# Designing a minibinder against the copper resistance protein CopC

The starting design is a helical minibinder of 86 residues that rests its second and third helices against CopC, a copper resistance protein from Alphaproteobacteria. All structures here are computed, and every statement about binding is a prediction drawn from a modeled interface, with nothing measured.

Target sequence: MSSRRFLSLIGAAGALLLVATQADAHARVVATTPAASATVTSTRAIAVTFSDRVAPAFSGLDLVTATGARIGVTSSVSEDGKTISGRTAGALAAGSYTVNWRAASNDGHRMTGTFAFTVR

Starting binder sequence: DLQERYRRRAERVYRRIVRRGRPRISPEDRPEFDREMEELREMMREFFEEKYEKGRDNPEGFEEILREFRRVLRIRVRRYIRRAQQ

Computed backbone of the complex, before any changes:
Amino acid sequence: MSSRRFLSLIGAAGALLLVATQADAHARVVATTPAASATVTSTRAIAVTFSDRVAPAFSGLDLVTATGARIGVTSSVSEDGKTISGRTAGALAAGSYTVNWRAASNDGHRMTGTFAFTVR
Amino acid sequence: DLQERYRRRAERVYRRIVRRGRPRISPEDRPEFDREMEELREMMREFFEEKYEKGRDNPEGFEEILREFRRVLRIRVRRYIRRAQQ
């Protein structure tokens, strides 16, 4: 008597918890390298770190200068699956840069984003 | 052409996994399932094209994409099957 109707209300809250747990399993950006909007003196590496694993083969980074030129980046995903890293062939010239990143959560949900930094 | 051979292999992997899983999924979930599977298929194609553009003769890169595509398909299918059992 019961408890089924209270369990339905608790079940609705429980269903929201299950949905929230599944939504919380989606990776979110927790850090970038360089930090977003940072100014650095030298770098050959860029990275995006997520709160949970991303699918390694469905990840990528693009690096673009202020004038729109693309800089070649060799990217990989860390062994724990949480960091997409990219390296340039050489140190970046002074200027502003935008990183465009693409990833998929471990279950295949697509994610994209950007961050910027400056080299002085 | 290497890209086309891998695209055909990915399509076979997709059809096999989706065809085997779909009957085990609740009929009411099948429209959502079909949409999500199509989204995964499109994502796989985009990464094949990216890998091709960055390195035309990169069979190891394509194999990596296929392996991950198979893995992600199985995770999604298994989730829907578990939903149907509850």
């Amino acid at each position: 008597m019961s408890s089924r109707r209270f369990l339905s209300l608790i079940g609705a809250a429980g269903a929201l918890l299950l949905v929230a747990t599944q939504a919380d399993a989606h990776a979110r950006v927790v850090a970038t390298t360089p930090a977003a909007s940072a100014t650095v003196t030298s770098t050959r590496a860029i990275a995006v770190t997520f709160s949970d694993r991303v699918a390694p083969a469905f990840s990528g980074l693009d690096l673009v200068t202020a004038t729109g030129a693309r800089i070649g980046v060799t990217s990989s995903v860390s062994e724990d699956g949480k960091t997409i890293s990219g390296r340039t062939a050489g140190a970046l010239a002074a200027g502003s840069y935008t990183v465009n990143w693409r990833a998929a959560s471990n279950d295949g949900h697509r994610m994209t984003g950007t961050f910027a930094f400056t080299v002085r | 052409d290497l890209q086309e051979r891998y695209r055909r292999r990915a399509e076979r992997v997709y059809r096999r996994i989706v065809r085997r899983g779909r009957p085990r999924i609740s009929p009411e979930d099948r429209p959502e399932f079909d949409r999500e599977m199509e989204e995964l298929r499109e994502m796989m194609r985009e990464f094949f094209e990216e890998k091709y553009e960055k390195g035309r003769d990169n069979p190891e890169g394509f194999e990596e994409i296929l392996r991950e595509f198979r893995r992600v398909l199985r995770i999604r299918v298994r989730r829907y099957i578990r939903r149907a059992q509850q």

The binder's Met43, Phe47, Ile65 and Glu68 gather around the target's Phe58, a loop residue. Nearby, the target's Asp107 and Gly108, where another loop meets a strand, receive the binder's Leu40, Val72, Ile75, Arg76 and Arg79. The binder's Glu46, Glu50 and Lys54 form salt bridges with the target's Arg110, Arg102 and Asp62, respectively.

Each mutant carries substitutions in the binder and is compared with the parent sequence, the best design up to that point.

## Leu40Arg

What happens when a leucine in helix 2 becomes arginine?

Prediction: The mutant is expected to be a stronger binder and becomes the parent sequence. Leu40 only packs against the target's Gly108. Arg40 keeps that contact and adds a hydrogen bond to the backbone of the target's Asp107, probably because its long chain can both pack and deliver a donor. The binder's Arg76 trades its own bond to that backbone for a salt bridge with Asp107 and leaves the target's His109.

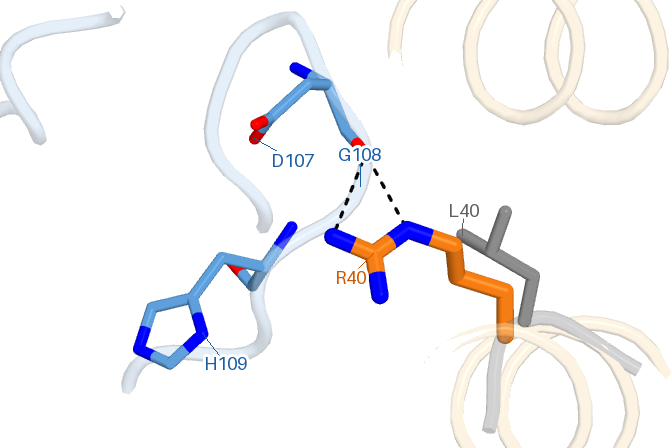
Leu40Arg beside Asp107, Gly108 and His109, with the old side chain in gray, the new one in orange and target residues in blue. Each close-up shows one of several predicted models, with close polar atoms joined by dashes; the text goes by what most predictions agree on, which may be fewer bonds.

## Arg40Glu and Glu68Thr

How does the design respond to glutamate at 40 and threonine at 68?

Prediction: Predicted binding is far weaker, and no reliable pose emerges. Glu40 would replace a hydrogen-bond donor with a negative charge near the target's acidic Asp107. Threonine may be a poor substitute for Glu68 against the target's Ala57 and Phe58. Either could be responsible.

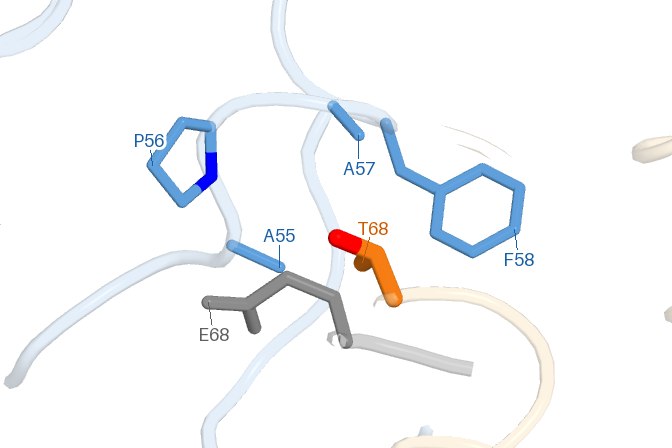
Glu68Thr with target residues Ala55 through Phe58.

## Phe47Tyr and Glu64Lys

What follows from adding a hydroxyl at 47 and reversing the charge at 64?

Prediction: The pair is predicted to destabilize the complex greatly, leaving its arrangement uncertain. In the parent sequence, Phe47 lies against the target's Phe58 and Ser59, and Glu64 against its Ala57. A buried hydroxyl without a partner could be costly, but the lysine's effect cannot be separated out.

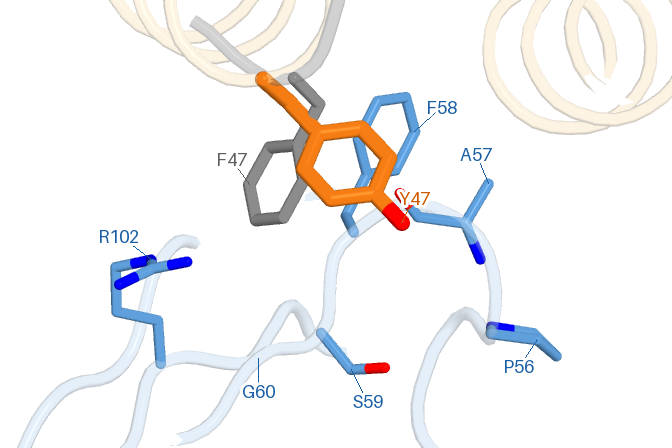
Phe47Tyr laid onto the parent's pose, near the target's Phe58, Ser59 and Arg102.

## Val72Gln

What does glutamine do in place of this helix 3 valine?

Prediction: This substitution alone is predicted to diminish binding sharply, and the model cannot place the binder with confidence. Val72 packs against the target's Asp107 and Gly108. Glycine has no side chain and lets a neighbor approach closely, so the spot probably suits a compact hydrophobic group better than a long polar amide.

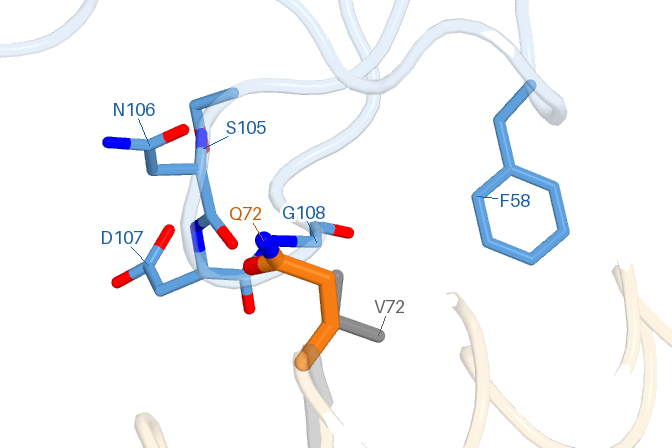
Val72Gln laid onto the parent's pose, near the target's Phe58, Asp107 and Gly108.

## Arg40Ser, Phe47Tyr and Ile75Val

How does tyrosine at 47 fare alongside smaller residues at 40 and 75?

Prediction: This mutant is expected to be a much weaker binder, with no dependable pose. Serine is probably too short to reproduce Arg40's bond to the target's Asp107 backbone, and valine offers that aspartate less surface than Ile75. Tyr47 again has company, so its share is unknown.

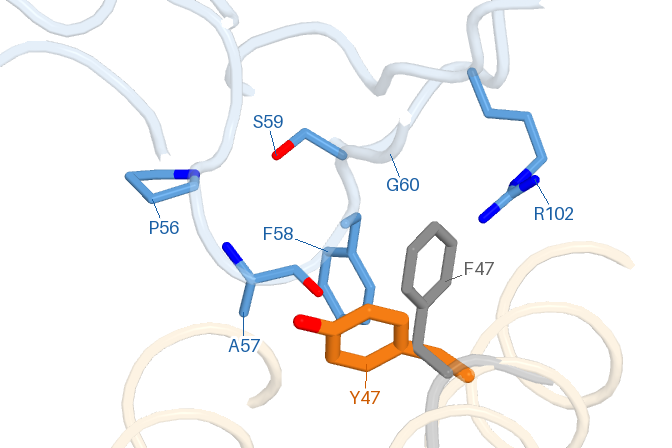
Phe47Tyr overlaid on the parent's pose, with target residues Pro56 through Gly60 and Arg102.

## Phe47Tyr and Arg82Tyr

What is the effect of tyrosines at both 47 and 82?

Prediction: Predicted binding is again far weaker, and the pose is unresolved. Arg82 has no consistent contact with the target, so suspicion falls on Tyr47 beside the target's Phe58. All three mutants carrying it fare poorly, though none tests it alone.

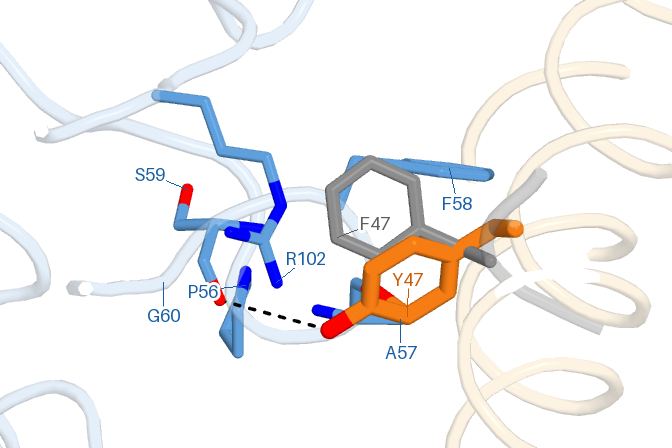
Phe47Tyr beside the target's Phe58, Ser59 and Arg102.

## Phe69Ile

What changes when an aromatic ring in helix 3 gives way to isoleucine?

Prediction: The substitution is predicted to destabilize the complex. Phe69 only grazes the target's Phe58, whereas Ile69 packs against both Ala57 and Phe58, but the whole binder shifts. Its Glu39 gains a salt bridge with the target's Arg110, while Arg40 leaves Asp107 and Gly108 for Phe58, and Met43 loses Ala104. The ring may help hold the helices in register, which would explain why closer local contact does not pay.

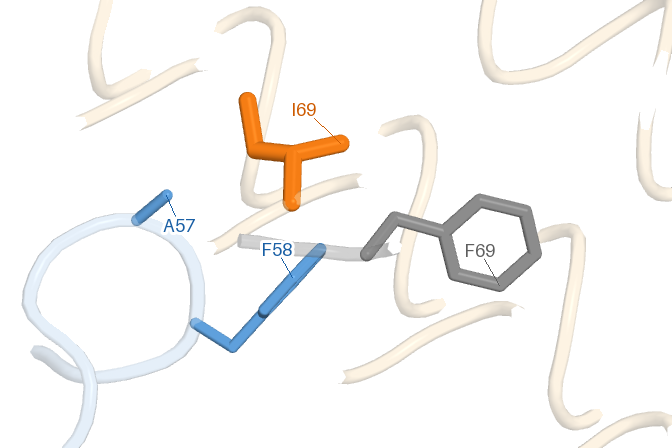
Phe69Ile next to the target's Ala57 and Phe58.

## Arg71Gln and Val72Ile

What comes of changing two neighbors in helix 3 to glutamine and isoleucine?

Prediction: Together they are predicted to boost binding, and both enter the parent sequence. Gln71 gives up Arg71's hydrogen bond to the backbone of the target's Asn106. Ile72 keeps valine's contacts with Asp107 and Gly108 and also reaches Phe58, linking the two target patches. The binder's Glu68 gains packing on Pro56 and a hydrogen bond to the Ala57 backbone. Isoleucine's extra carbon is a plausible cause, although the two substitutions are not tested apart.

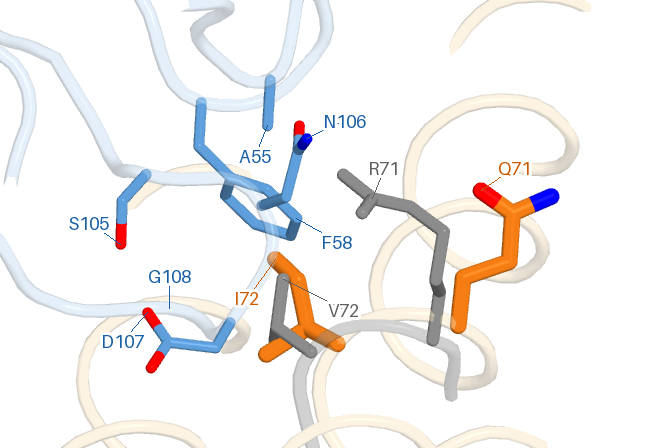
Val72Ile and Arg71Gln with the target's Phe58, Asn106, Asp107 and Gly108.

## Glu46Tyr, Glu50Leu and Phe69Asn

How does the binder fare with two glutamates made neutral and asparagine at 69?

Prediction: It is expected to be a far weaker binder and has no trustworthy pose. Tyrosine and leucine cannot form the salt bridges that Glu46 and Glu50 make with the target's Arg110 and Arg102. Asparagine also removes a ring that now packs against the target's Phe58. All three losses may contribute.

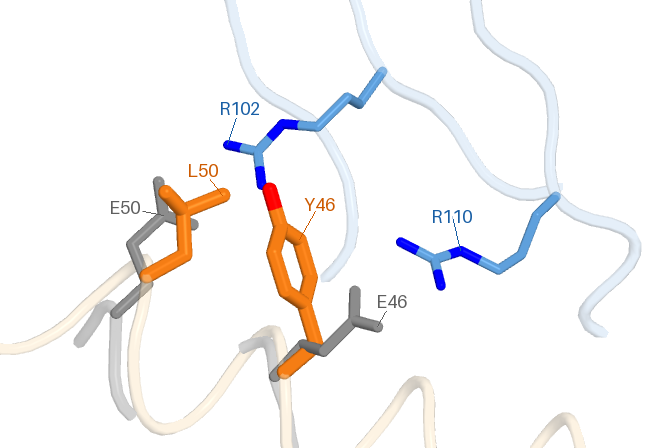
Glu46Tyr and Glu50Leu laid onto the parent's pose, facing the target's Arg102 and Arg110.

## Glu46Met, Glu68Val and Arg79Tyr

What if three charged residues become methionine, valine and tyrosine?

Prediction: The combination is predicted to diminish binding severely, and no convincing complex is modeled. It removes the groups that pair Glu46 with the target's Arg110, Arg79 with its Asp24 and Asp107, and Glu68 with its Ala57 backbone. Greasier side chains apparently do not make up for those polar interactions.

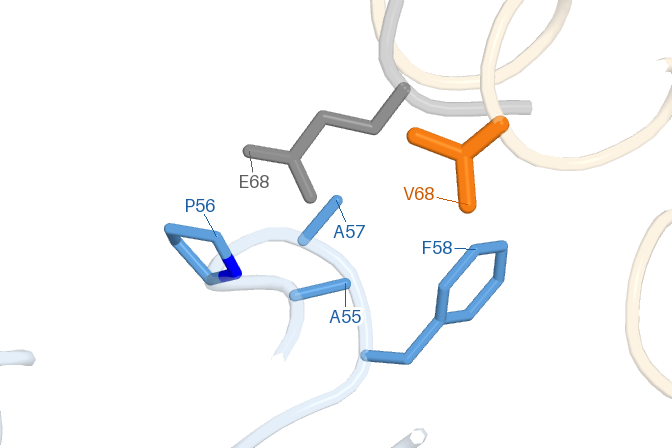
Glu68Val beside the target's Ala55, Pro56, Ala57 and Phe58.

## Ile75Thr

What does a smaller, polar residue do at position 75?

Prediction: Predicted binding is about the same, and the parent sequence keeps Ile75. Isoleucine touches the target's Asn106 and Asp107, while threonine touches only Asp107. Both partners are polar, which may be why this position accepts a hydroxyl and less bulk.

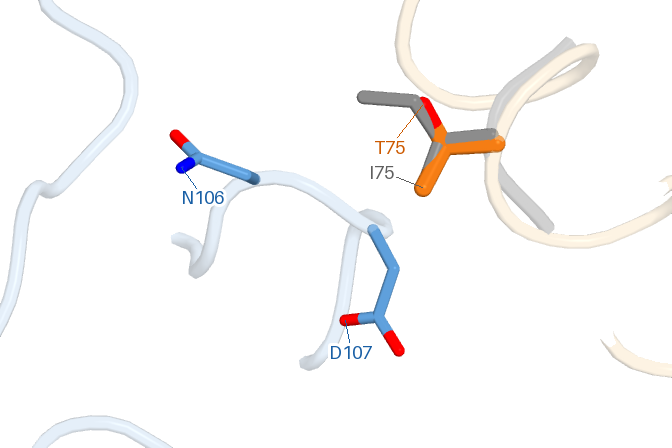
Ile75Thr near the target's Asn106 and Asp107.

## Glu68Phe and Ile72Leu

How do phenylalanine at 68 and leucine at 72 affect the design?

Prediction: They are predicted to destabilize the complex drastically, with no settled pose. Phenylalanine's side chain cannot hydrogen-bond to the target's Ala57 backbone and may crowd that loop. Leucine branches farther from the backbone than isoleucine, so it may fit differently between the target's Phe58 and Gly108. Neither effect is isolated.

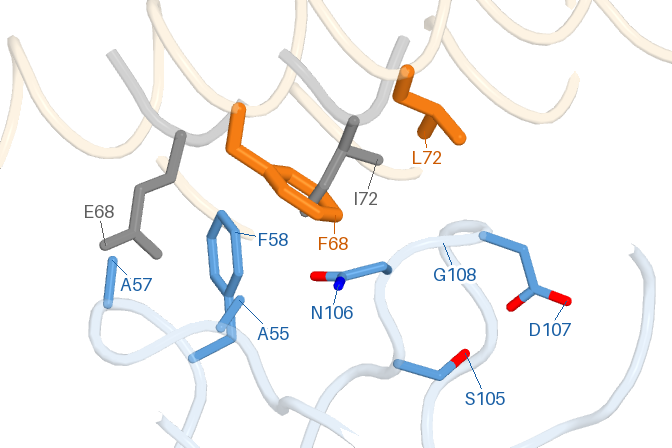
Glu68Phe and Ile72Leu with the target's Ala57, Phe58, Asp107 and Gly108.

## Arg40Tyr, Glu64Arg and Ile72Thr

What results from tyrosine at 40, arginine at 64 and threonine at 72?

Prediction: Predicted binding is much weaker, and the binder's placement is uncertain. Tyr40 is unlikely to reproduce arginine's bond to the target's Asp107 backbone, and Arg64 reverses a charge beside its Ala57. Threonine is branched like isoleucine but brings a hydroxyl toward the target's Phe58, echoing the polarity of Val72Gln.

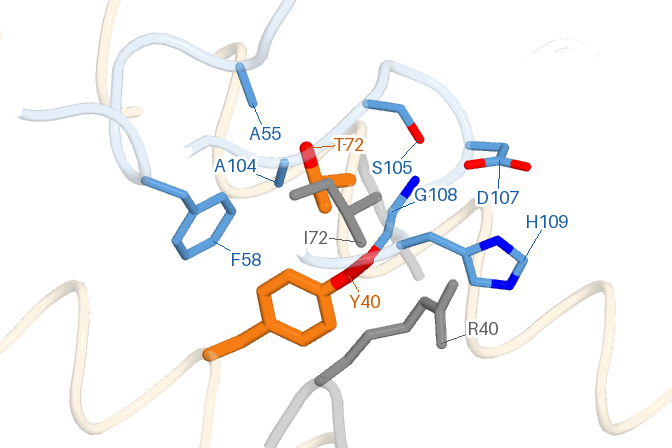
Ile72Thr and Arg40Tyr around the target's Phe58, Asp107, Gly108 and His109.

## Arg40Tyr, Ile72Gln and Ile75Ala

How does tyrosine at 40 combine with glutamine at 72 and alanine at 75?

Prediction: A far weaker binder is expected, again without a credible pose. All three original residues contact the target's Asp107, so that patch is disturbed from several sides. Glutamine at 72 is very unfavorable by itself in an earlier parent sequence and could be enough here.

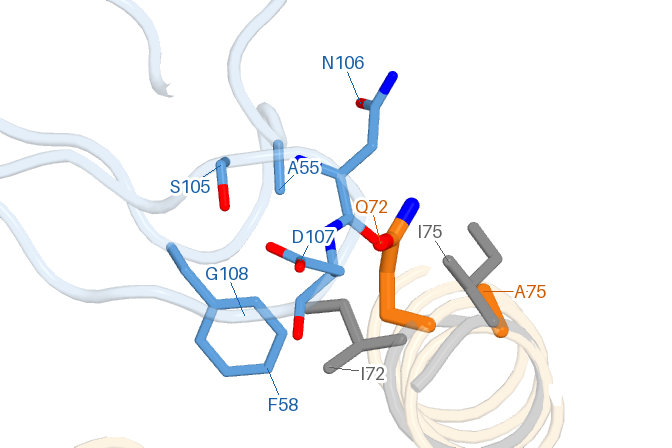
Ile72Gln and Ile75Ala laid onto the parent's pose, near the target's Phe58, Asn106 and Asp107.

## Glu50Tyr, Glu68Leu and Arg76Asn

What happens with tyrosine, leucine and asparagine at these charged positions?

Prediction: The set is predicted to diminish binding. Tyr50 packs against the target's Gly60, Asp62 and Arg102 and hydrogen-bonds to Asp62 and the Leu61 backbone, but the salt bridge with Arg102 is gone. Leu68 stays on the target's loop while losing Pro56 and the Ala57 hydrogen bond. Asn76 bonds to the Asp107 backbone in place of a salt bridge. The new contacts seem not to repay the lost ones.

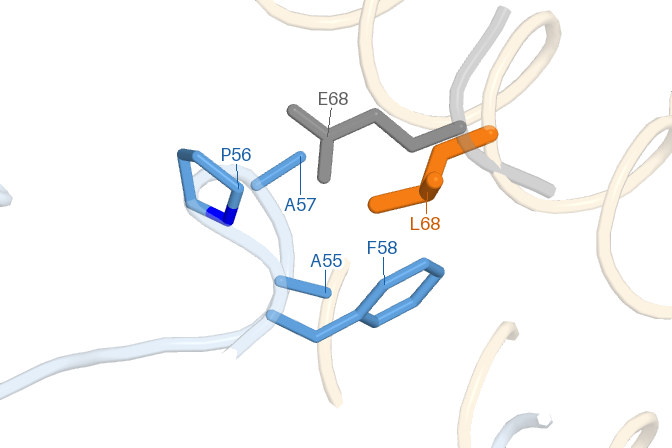
Glu68Leu against target residues Ala55 through Phe58.

## Phe47Leu and Ile65Val

What is the effect of shrinking two hydrophobic side chains?

Prediction: The mutant is expected to be a weaker binder. Leu47 keeps the target's Ala57 and Phe58 but loses Ser59 and Arg102. Val65 only brushes Ala57 and Phe58, whereas Ile65 packs against Phe58. Looser packing around that ring is a possible cause, though either substitution could dominate.

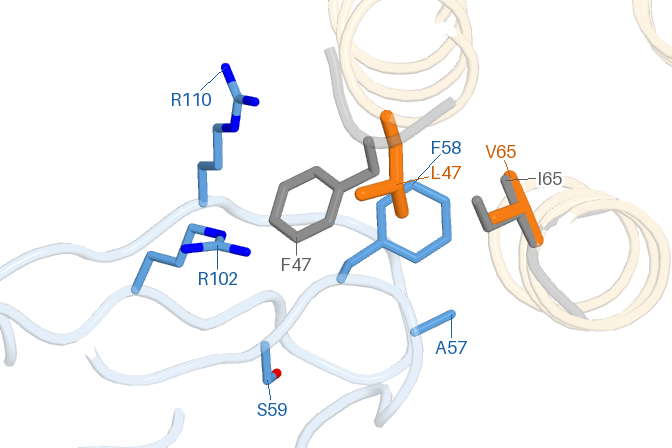
Phe47Leu and Ile65Val near the target's Ala57, Phe58, Ser59 and Arg102.

## Phe47Ile, Glu68Asp and Arg76Lys

What follows when three residues become smaller ones of similar chemistry?

Prediction: The trio is predicted to stabilize the complex and is carried into the parent sequence. Ile47 touches only the target's Phe58. Asp68 loses Pro56 but keeps Ala55, Ala57, Phe58 and the backbone hydrogen bond, and Lys76 preserves the salt bridge with Asp107. The binder's Ile65 also loses Phe58, so the contacts do not explain the gain. They do suggest that reduced contact at 47 and 65 is not enough to account for the Phe47Leu and Ile65Val result.

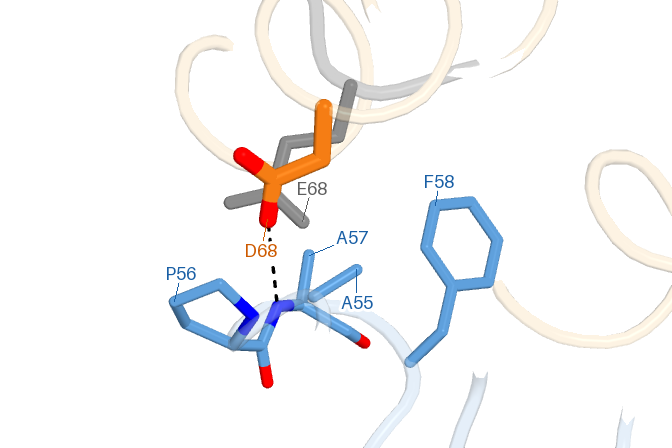
Glu68Asp alongside the target's Ala55, Pro56, Ala57 and Phe58.

## Glu64Gln, Asp68Glu and Arg79Gln

How does the design respond to glutamines at 64 and 79, with glutamate restored at 68?

Prediction: Predicted binding is essentially unchanged, so the parent sequence stays. Gln64 packs against the target's Ala57, which Glu64 hardly reaches. Glu68 exchanges Ala55 for Pro56 and retains the Ala57 hydrogen bond. Gln79 replaces salt bridges to the target's Asp24 and Asp107 with a hydrogen bond to Asp107. These changes may each be minor, or they may cancel.

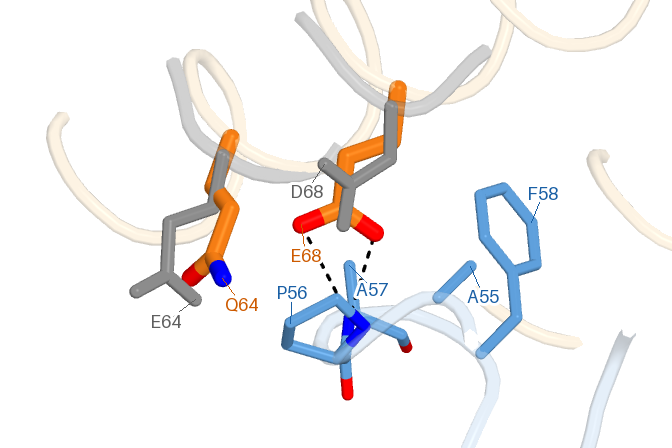
Asp68Glu and Glu64Gln with target residues Ala55 through Phe58.

## Asp68Trp, Gln71Asn and Ile72Thr

What do tryptophan, asparagine and threonine do in helix 3?

Prediction: They are predicted to destabilize the complex severely, and no pose is well supported. Tryptophan replaces a small acid with a bulky ring beside the target's Ala57, and threonine again brings polarity between its Phe58 and Gly108. Gln71 only skims the target's Asn106, making Asn71 the least likely cause.

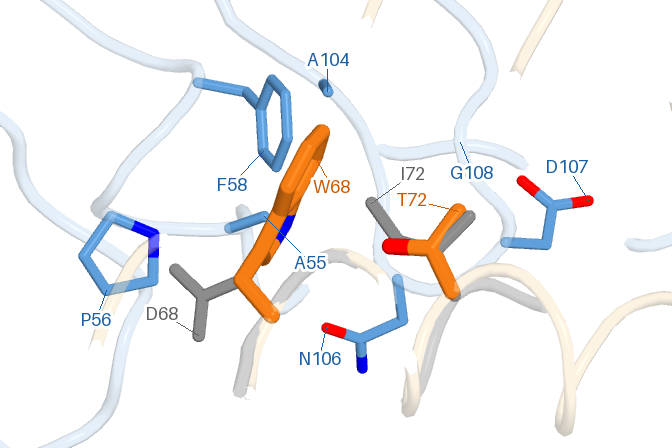
Asp68Trp and Ile72Thr laid onto the parent's pose, near the target's Phe58, Asp107 and Gly108.

## The resulting design

The best design carries Leu40Arg, Phe47Ile, Glu68Asp, Arg71Gln, Val72Ile and Arg76Lys. Its interface is modeled with confidence, and it is expected to be a far stronger binder than the starting design.

Final binder sequence: DLQERYRRRAERVYRRIVRRGRPRISPEDRPEFDREMEERREMMREIFEEKYEKGRDNPEGFEEILRDFRQILRIKVRRYIRRAQQ

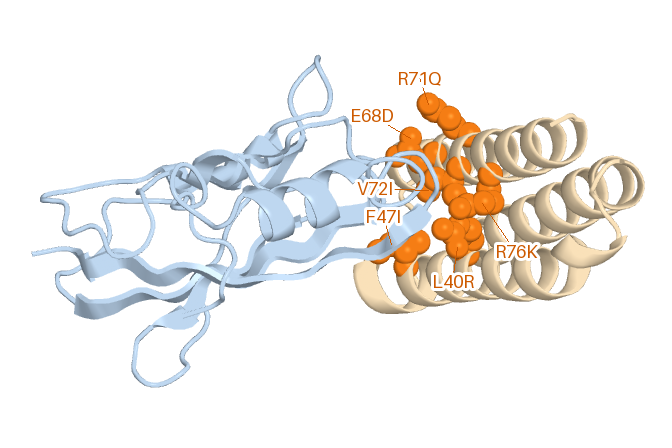
The whole final complex, with the target in pale blue, the binder in pale orange and side chains that differ from the start as orange spheres.

## What CopC asks of a binder

The predictions favor hydrophobic packing around the target's Phe58, supplied by the binder's Met43, Ile47, Phe69 and Ile72. Position 72 appears to need a compact, branched, nonpolar residue that also lies against Gly108. Beside this cluster, aspartate or glutamate at 68 hydrogen-bonds to the target's Ala57 backbone.

Around the target's Asp107, the models favor arginine at 40 for a backbone hydrogen bond and lysine or arginine at 76 for a salt bridge. Glutamates at 46 and 50 complement the target's Arg110 and Arg102. The binder's positions 75 and 79 look more forgiving, accepting threonine and, in one combination, glutamine.

The predictions argue against glutamine at 72 and isoleucine at 69, each tested alone. On the less direct evidence of combined substitutions, they also disfavor tyrosine at 47, threonine at 72, non-acidic residues at 68 and replacing Arg40. Extra contacts do not reliably improve predicted binding when they displace the pose or cost a well-placed polar interaction.